Design review of a nanobody against a DinB superfamily protein

The target was a DinB superfamily protein from a Chloroflexota bacterium, or possibly one domain of it: MANDEHHPQNAMSTEARSSVEEQARNDGTSDWTSLLARALTVRESWDHAAAELEESDAPSGPNDGPWSAWHVLNHVGGLAARAGEHLQAMTANGAVRQISPKEHWLGDEKSFAAVRSGAISGWDEFIGAITAATIAQAQEGSATHPAFGSFNPREFVALTLWHVGDHARQLRELRGLSEGENPGDSAGDLGRRRQTAH

The starting binder was a nanobody (VHH), numbered here sequentially along its chain: QVQLQESGGGLVQAGGSLRLSCAASGSTLDDYTVGWYRQAPGKEREQVAGILADDFTNYADSVKGRFTISRDNDTVYLQMNSLKPEDTAVYYCAASPFDLPSRPDFWDYWGQGTQVTVSS

Predicted complex (target, then binder):
């Protein structure tokens, strides 16, 4: 009897999507130097979460369903590498990009060492593309995400930082470290900081 | 909007097999992540399997080796072998274009569910 009326309603998914989209739009008003600083902070949190992983230490965490550290490294490696490629095309050439979830994996035949190395390389490509945007006049371009719509380059960086930051949180939980906030989520301090004008 | 419909549930003896289907109307699921969830009375809903847009799969430890998720055109299947009484639940499929299967609050669409009952 309690009718669990949690038949999925677009409102639940729509609200979560709208919150992430709104943060990306707000954070995308930051200049490139501020976005680079945020990206380096998220990368540092990711590097800490990933630093002590060994193949034998890749258990499923209680809060993350069936994903292992191999899956998370595999996914973030692909995601970050593709984000770097999209960003470079947008900022260098004003390109219009389509984001596909299929592109966000290094591959199903990768060893643990290969996905670890691929995650490092993917992050290097992403950070490198952001760094390039701080040095030269970045063009506009756009990237279209099937769940979130179209973003300019800075909004795309912000969305990507939220996404990879959530996976950094996921890795910490898999390792039994502290429950942490998503380091790429600005809703806490940045998105809600009040102005002290009086 | 996408509407999902599960089918293939029913009553089966322990050790038996069932094949669940999840079909979409109004769209294709080719670029969607699809997950199968189950919920037994009085328990939390849990993911049992997922298939990503690139056909990479994942499974809960409790079903690994017994359940297989697959995709054929617009239909996603869950082959359930070696069924146990503790597999008794309502099974739901869910879909999202967003690639975060560890976050159930990001699933955009859910089916109505299909009952699976495994007798001892």
């Amino acid at each position: 009897m309690a009718n669990d009326e949690h038949h999925p309603q677009n409102a639940m998914s729509t609200e979560a999507r709208s919150s992430v989209e709104e943060q990306a739009r707000n954070d995308g008003t930051s200049d490139w130097t501020s976005l680079l600083a945020r990206a380096l902070t998220v990368r540092e949190s990711w590097d800490h979460a990933a630093a002590e992983l060994e193949e034998s230490d890749a258990p499923s965490g209680p809060n993350d369903g069936p994903w292992s550290a191999w899956h998370v490294l595999n996914h973030v490696g692909g995601l970050a590498a593709r984000a770097g490629e999209h960003l470079q095309a947008m900022t260098a050439n004003g390109a219009v990009r389509q984001i596909s979830p299929k592109e966000h994996w290094l591959g199903d035949e990768k060893s643990f060492a290969a996905v670890r190395s691929g995650a490092i390389s993917g992050w290097d490509e992403f950070i490198g593309a952001i760094t390039a945007a701080t040095i030269a006049q970045a063009q506009e371009g756009s990237a279209t995400h099937p769940a979130f719509g179209s973003f300019n380059p800075r909004e795309f960086v912000a969305l990507t930082l939220w996404h990879v930051g959530d996976h950094a949180r996921q890795l910490r939980e898999l390792r039994g470290l502290s429950e942490g906030e998503n380091p790429g989520d600005s809703a806490g301090d940045l998105g809600r900081r009040r102005q002290t004008a009086h | 909007q996408v509407q999902l419909q599960e089918s293939g549930g029913g009553l089966v003896q322990a050790g038996g097999s069932l094949r669940l289907s999840c079909a979409a109307s109004g769209s294709t699921l080719d670029d969607y992540t699809v997950g199968w969830y189950r919920q037994a009375p009085g328990k939390e809903r849990e993911q049992v399997a997922g298939i990503l847009a690139d056909d990479f799969t994942n499974y809960a430890d409790s079903v690994k080796g017994r359940f297989t998720i697959s995709r054929d055109n617009d239909t996603v299947y869950l082959q359930m072998n070696s069924l146990k009484p503790e597999d008794t639940a309502v099974y739901y499929c869910a879909a999202s274009p967003f690639d975060l299967p560890s976050r159930p609050d990001f699933w955009d669409y859910w089916g109505q569910g299909t009952q699976v009952t495994v007798s001892s």

The target site combined helices and loops. It offered hydrophobic surface at Val20, Phe148, Leu159 and Trp162, and more rings at Pro66, Trp67, Trp70, His71 and Trp105. Its charged residues included Arg17, Lys102, Asp108, Asp166 and Arg169. All structures and outcomes below were computed, and none was tested by experiment. Each mutant was made from and compared with the best design so far, called the template.

1. The edit Arg103Tyr exchanged a positive charge in the binder's CDR3 for an aromatic ring. The starting design had no reliable placement on the target, so the arginine's partners were unknown. The mutant scored below the template. Its placement was also uncertain, leaving no contacts to explain the result.

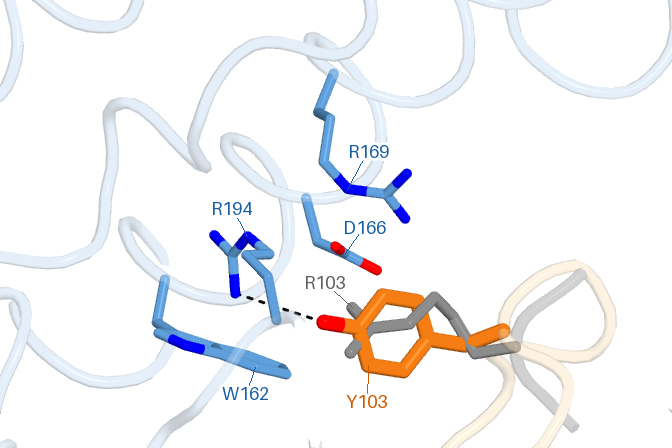
Arg103Tyr is shown with target Trp162, Asp166 and Arg169, with the old side chain gray, the new one orange and target residues blue. The close-ups each come from a single predicted structure, whose polar contacts are dashed; only those that persist from model to model count as bonds in the text.

2. Arg103His put a smaller, mostly neutral ring at the same position, again with no known contacts to compare. The predicted effect was negative. No dependable pose emerged, although the two edits together suggested that arginine's charge or reach mattered.

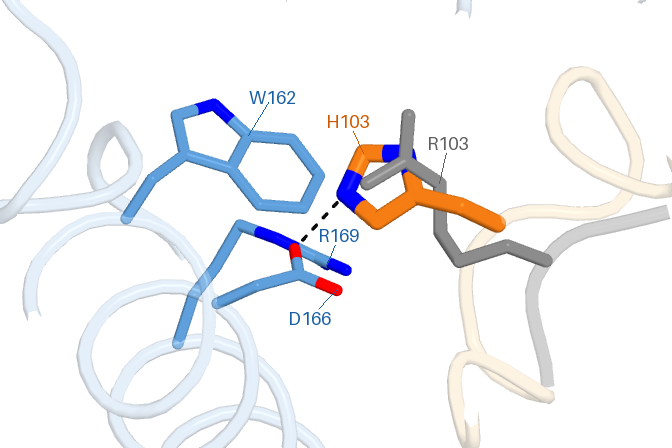
Arg103His is shown with target Trp162, Asp166 and Arg169.

3. Ser102Val replaced the neighboring CDR3 serine, whose partners were also unknown, with a branched hydrophobic residue. The mutant scored about level with the template, which was retained. Its position on the target remained unresolved.

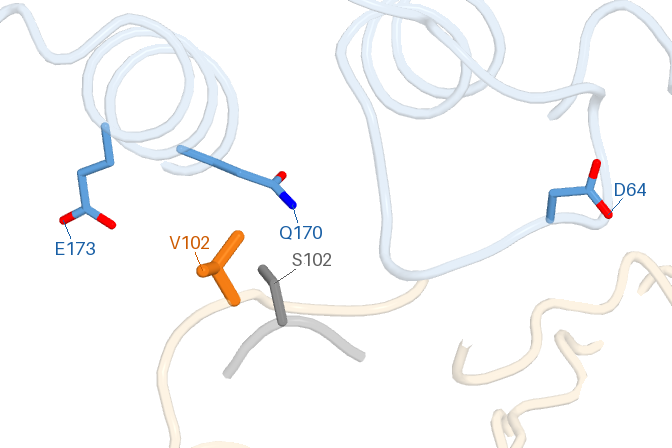
Ser102Val appears with target Asp64, Gln170 and Glu173.

4. Asp54Gly removed an acidic CDR2 side chain that had no assignable contacts. The modelled interaction got stronger, and this mutant became the template. The binder now took a credible pose, with Gly54 just grazing target Lys102 and Trp105. Such light contact suggested that the benefit came from removing an awkward carboxylate or letting the loop bend more freely.

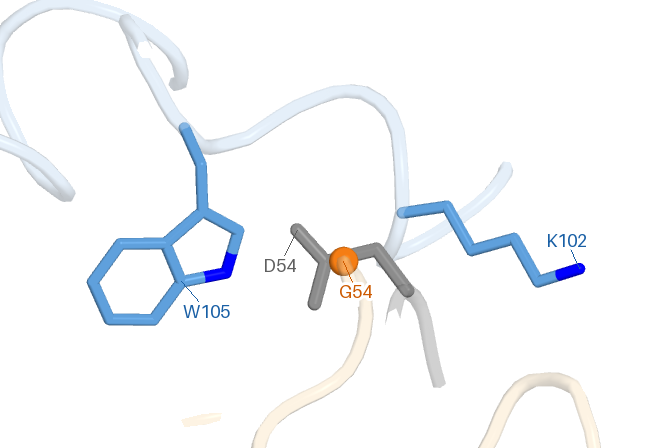
Asp54Gly is shown beside target Lys102 and Trp105.

5. Ser102Thr added a methyl group to a CDR3 residue that only brushed target Gln170. The predicted effect was neutral, and the edit was not kept. Threonine found no consistent partner. Elsewhere, binder Phe106 gained packing on target Val20, while binder Asn58 and Phe98 lost theirs on target His71 and His145, respectively. As with valine, a small branched residue seemed tolerated without adding much.

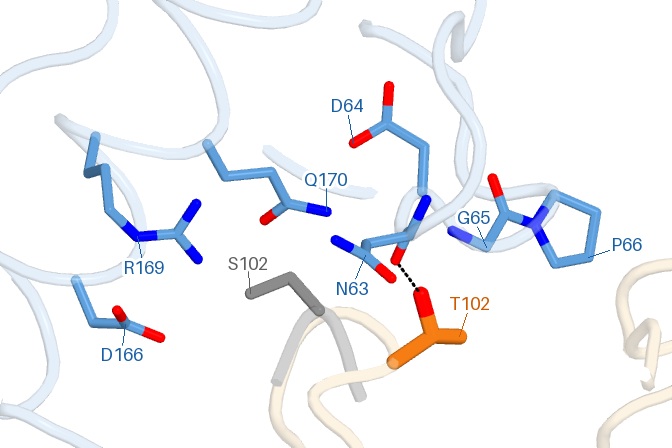
Ser102Thr is drawn with target residues including Asp166, Arg169 and Gln170.

6. Leu52Gly and Tyr59Leu in CDR2 came with Ser102Leu in CDR3. Leu52 had rested against target Trp67 and Trp105, whereas Tyr59 had only skimmed target Pro66, and Ser102 target Gln170. This was a far poorer predicted binder, and it could no longer be placed reliably. Losing the leucine against two tryptophans was a plausible cause, but the edits were not tested separately.

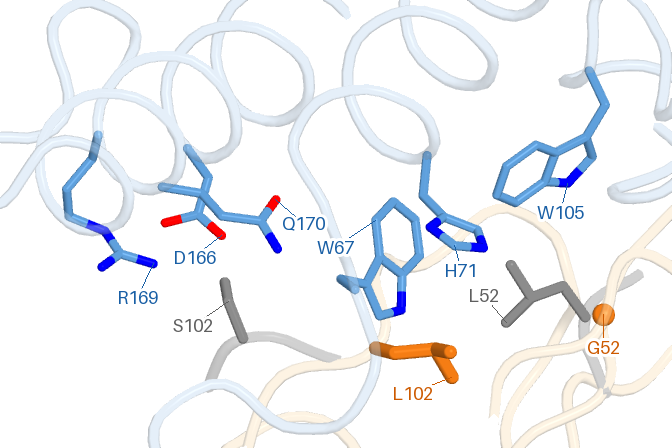
Ser102Leu and Leu52Gly are laid onto the earlier design's pose, with target residues including Trp67, Trp105 and Gln170.

7. Asp105Asn neutralized a CDR3 residue that had lain against target Met12 and shared a backbone hydrogen bond with target Ser13. The mutant scored above the template and replaced it. The pose shifted, leaving Asn105 in faint contact with target Ala16. Binder Asp31 gained a hydrogen bond to target Ser100 and packing on target Pro101, and binder Ala53 traded packing on target Lys102 for a backbone hydrogen bond to it. Binder Gln47 and Phe56 lost their respective packing on target Pro66 and Gly107. The benefit probably lay in this repositioning more than in the asparagine's own contact.

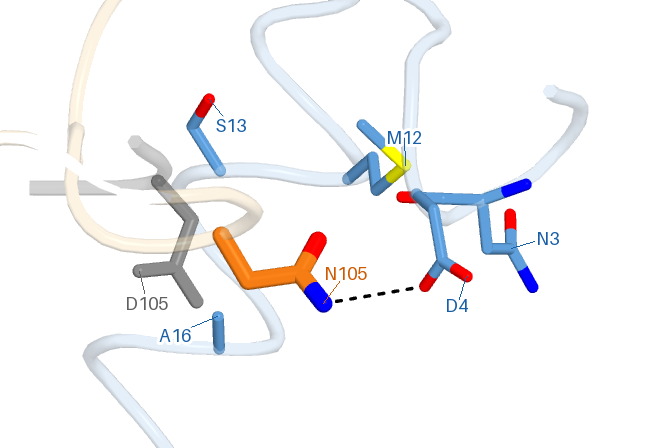
Asp105Asn appears with target Met12, Ser13 and Ala16.

8. Asp55Gly in CDR2 and Asp108Tyr in CDR3 replaced aspartates that had formed salt bridges with target Lys102 and Arg17, respectively. The predicted effect was positive, and both edits were carried forward. Gly55 made no lasting contact, but Tyr108 lay against target Ala16, Arg17 and Phe148 and made a backbone hydrogen bond to target Ser13. Binder Asp31 took up a salt bridge with target Lys102 and a hydrogen bond to its backbone, while binder Ala53 returned to packing on it. Broader aromatic contact and a new partner for the lysine may have outweighed the lost bridges, though neither edit could be credited alone.

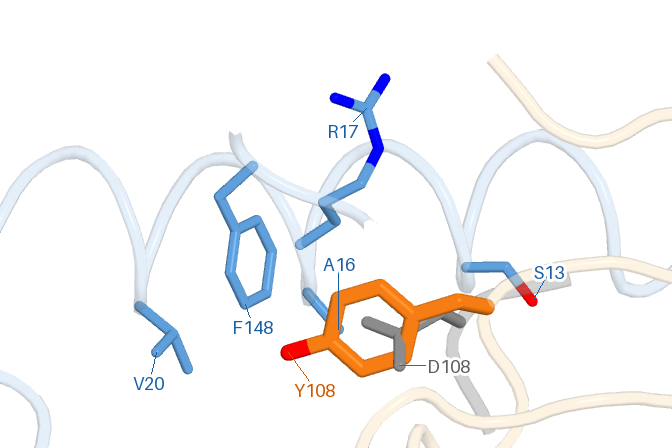
Asp108Tyr is shown with target Ser13, Ala16, Arg17, Val20 and Phe148.

9. Arg103Asn shortened and neutralized the CDR3 arginine, which had formed a salt bridge with target Asp166 while lying near the like charge of target Arg169. The modelled interaction got much weaker. Asn103 scarcely reached Asp166, binder Asp31 lost both bonds to target Lys102, and binder Leu52 came off target Pro66. Since tyrosine and histidine had also scored below arginine, the salt bridge was probably worth more than any nearby repulsion cost.

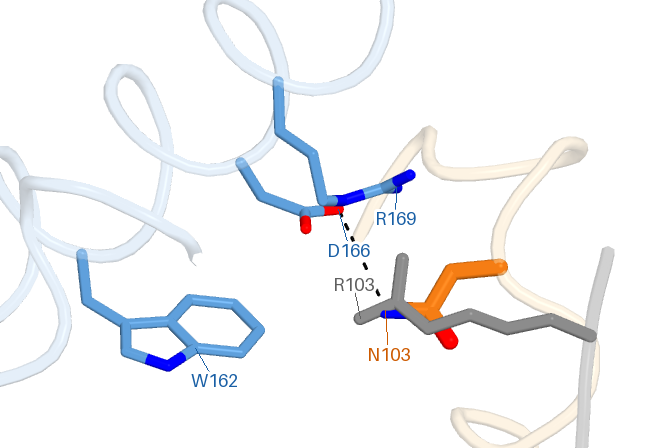
Arg103Asn is drawn with target Trp162, Asp166 and Arg169.

10. Gly54Asp, Asn105Asp and Tyr108Asp restored three original aspartates. Gly54 had lightly touched target Lys102 and Trp105, Asn105 had brushed target Met12 and Ala16, and Tyr108 had engaged target Ser13, Ala16, Arg17 and Phe148. The mutant scored far below the template and had no trustworthy pose. It differed from the start only by Asp55Gly, so that edit alone seemed insufficient to settle the binder.

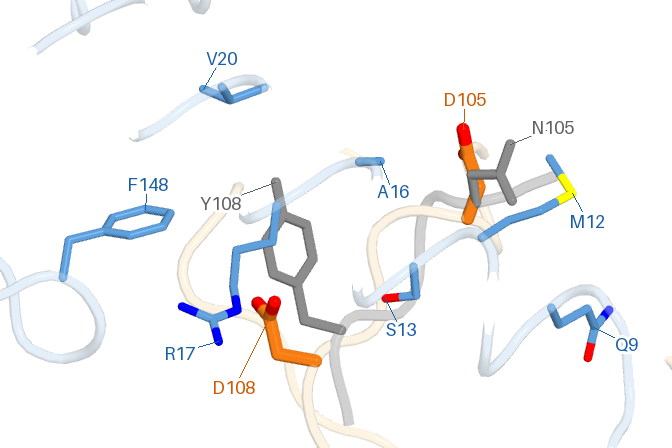
Tyr108Asp and Asn105Asp appear with target residues including Met12, Ala16, Arg17 and Phe148.

11. Tyr32Trp in CDR1 accompanied Phe56Leu and Thr57Ile in CDR2. Phe56 had nestled among target Pro66, Trp70, His71, Trp105 and Asp108, while Tyr32 had grazed target Pro146 and Ala147, and Thr57 target Pro66. The predicted effect was strongly negative. In a shifted pose, Leu56 kept only target Trp70, Trp105 and Asp108, and neither Trp32 nor Ile57 held a contact. Binder Asp31 also lost its hydrogen bond to the backbone of target Lys102. Leucine may have covered this broad patch less well than a ring, although the other edits could have contributed.

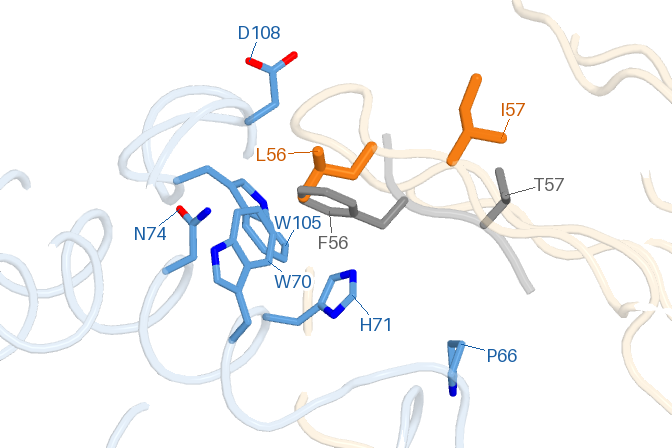
Phe56Leu and Thr57Ile are shown with target residues including Pro66, Trp70, His71 and Trp105.

12. Asp30Thr in CDR1 accompanied Ala53Thr and Phe56Tyr in CDR2. Asp30 had formed a salt bridge with target Lys102, Ala53 had sat against target Pro101 and Lys102, and Phe56 had occupied the patch around target Trp70. The mutant was a better predicted binder and became the template. Thr30 only brushed Lys102. Thr53 kept alanine's packing and added hydrogen bonds to target Trp105 and the backbone of target Pro101. Tyr56 stayed on its patch, reached target Pro62 and hydrogen-bonded to target Asp108. Adding hydroxyls while preserving packing probably helped, but the individual contributions were not isolated.

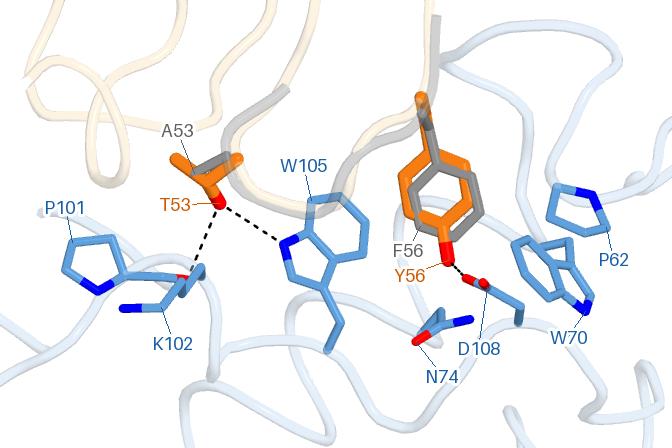
Phe56Tyr and Ala53Thr are drawn with target residues including Pro62, Pro101, Trp105 and Asp108.

13. Asp31Arg reversed a charge in CDR1. The aspartate had packed against target Ser100 and Pro101, hydrogen-bonded to that serine and to the backbone of target Lys102, and paired with the lysine's charge. The modelled interaction got weaker. Arg31 lay against target Pro146 instead, and binder Phe98 lost contact with target Val20. A long cation was presumably ill suited to a spot offering hydrogen bond donors and a positive charge.

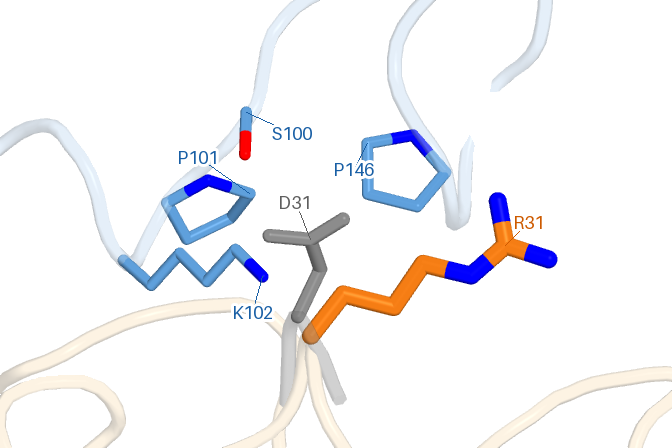
Asp31Arg appears with target Ser100, Pro101, Lys102 and Pro146.

14. Tyr56His in CDR2 and Phe98Leu in CDR3 made two aromatic side chains smaller. Tyr56 had contacted target Pro62, Pro66, Trp70, His71, Trp105 and Asp108, and Phe98 had sat among target Val20, Phe148, Leu159, Trp162 and His163. The result was a poorer predicted binder. His56 retained only target Trp70, His71 and Trp105, and Leu98 only target Phe148 and Trp162. Binder Pro101 also left target Trp67. Incomplete filling of either patch, or both, was the likely reason.

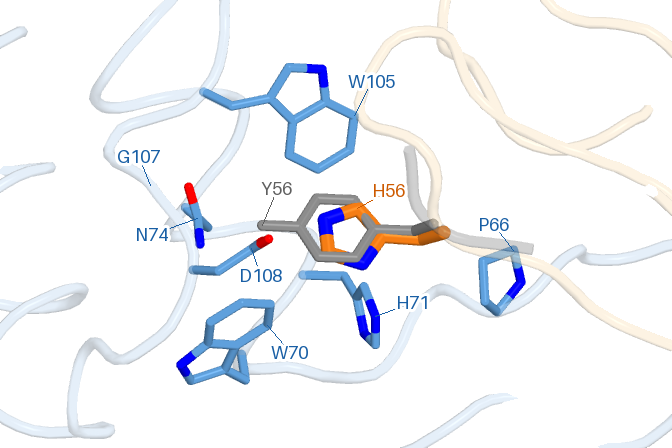
Tyr56His is shown with target residues including Pro66, Trp70, His71, Trp105 and Asp108.

15. Thr53Leu in CDR2 was paired with Tyr109Gln in CDR3. Thr53 had hydrogen-bonded to target Pro101 and Trp105, and Tyr109 had leaned on target Arg17. This mutant scored far below the template. Leu53 preserved packing on target Pro101 and Lys102 without the hydrogen bonds, and Gln109 hardly reached Arg17. Binder Asp31 lost its hydrogen bonds too, although binder Arg103 gained a salt bridge with target Glu173. The bulkier leucine may have disturbed the polar network, but its effect could not be separated from the loss of the tyrosine.

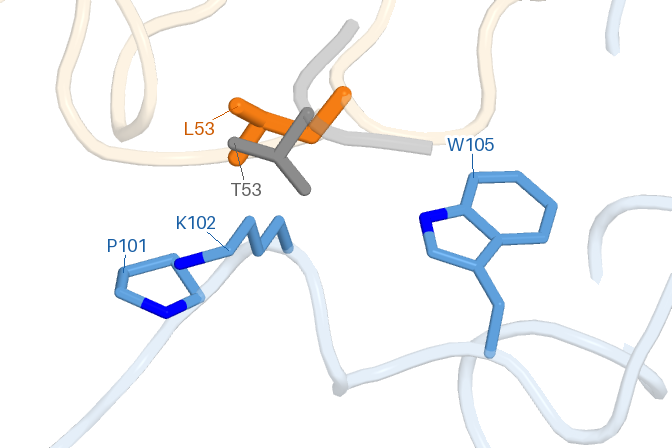
Thr53Leu is drawn with target Pro101, Lys102 and Trp105.

The best design was mutant 12, which carried Asp30Thr, Ala53Thr, Asp54Gly, Asp55Gly, Phe56Tyr, Asp105Asn and Asp108Tyr. It scored far above the start, and its interface was predicted with confidence.

Its sequence was: QVQLQESGGGLVQAGGSLRLSCAASGSTLTDYTVGWYRQAPGKEREQVAGILTGGYTNYADSVKGRFTISRDNDTVYLQMNSLKPEDTAVYYCAASPFDLPSRPNFWYYWGQGTQVTVSS

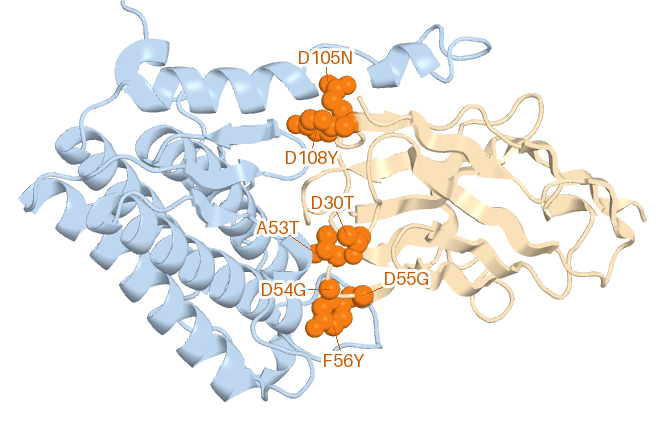
The whole final complex is shown with the target pale blue, the binder pale orange and the side chains that differ from the start as orange spheres.

The predictions favored a binder that covered the target's aromatic patches. In CDR2, this meant Leu52 against target Trp67 and Trp105, and a large ring at position 56 against target Trp70 and His71. In CDR3, Pro97 through Pro101 formed a continuous contact surface, with Phe98 and Leu100 against target Trp162 and His163, and the Asp99 backbone hydrogen-bonded to target His75 and His167. Binder Tyr108 and Tyr109 both covered target Arg17. Support for these positions came from modelled contacts and, where they were edited, only from combined edits.

Single edits gave clearer evidence. They favored keeping binder Asp31 opposite target Lys102 and binder Arg103 opposite target Asp166, and preferred glycine at binder position 54 and asparagine at 105 to aspartate. A small hydrogen-bonding residue appeared to suit binder position 53, while 102 tolerated serine, threonine or valine. The predictions argued against giving up either of those charge pairs or restoring the aspartates at 54 and 105 and, more tentatively, against a bulky hydrophobic residue at binder position 53 or smaller side chains at 52, 56, 98, 108 and 109.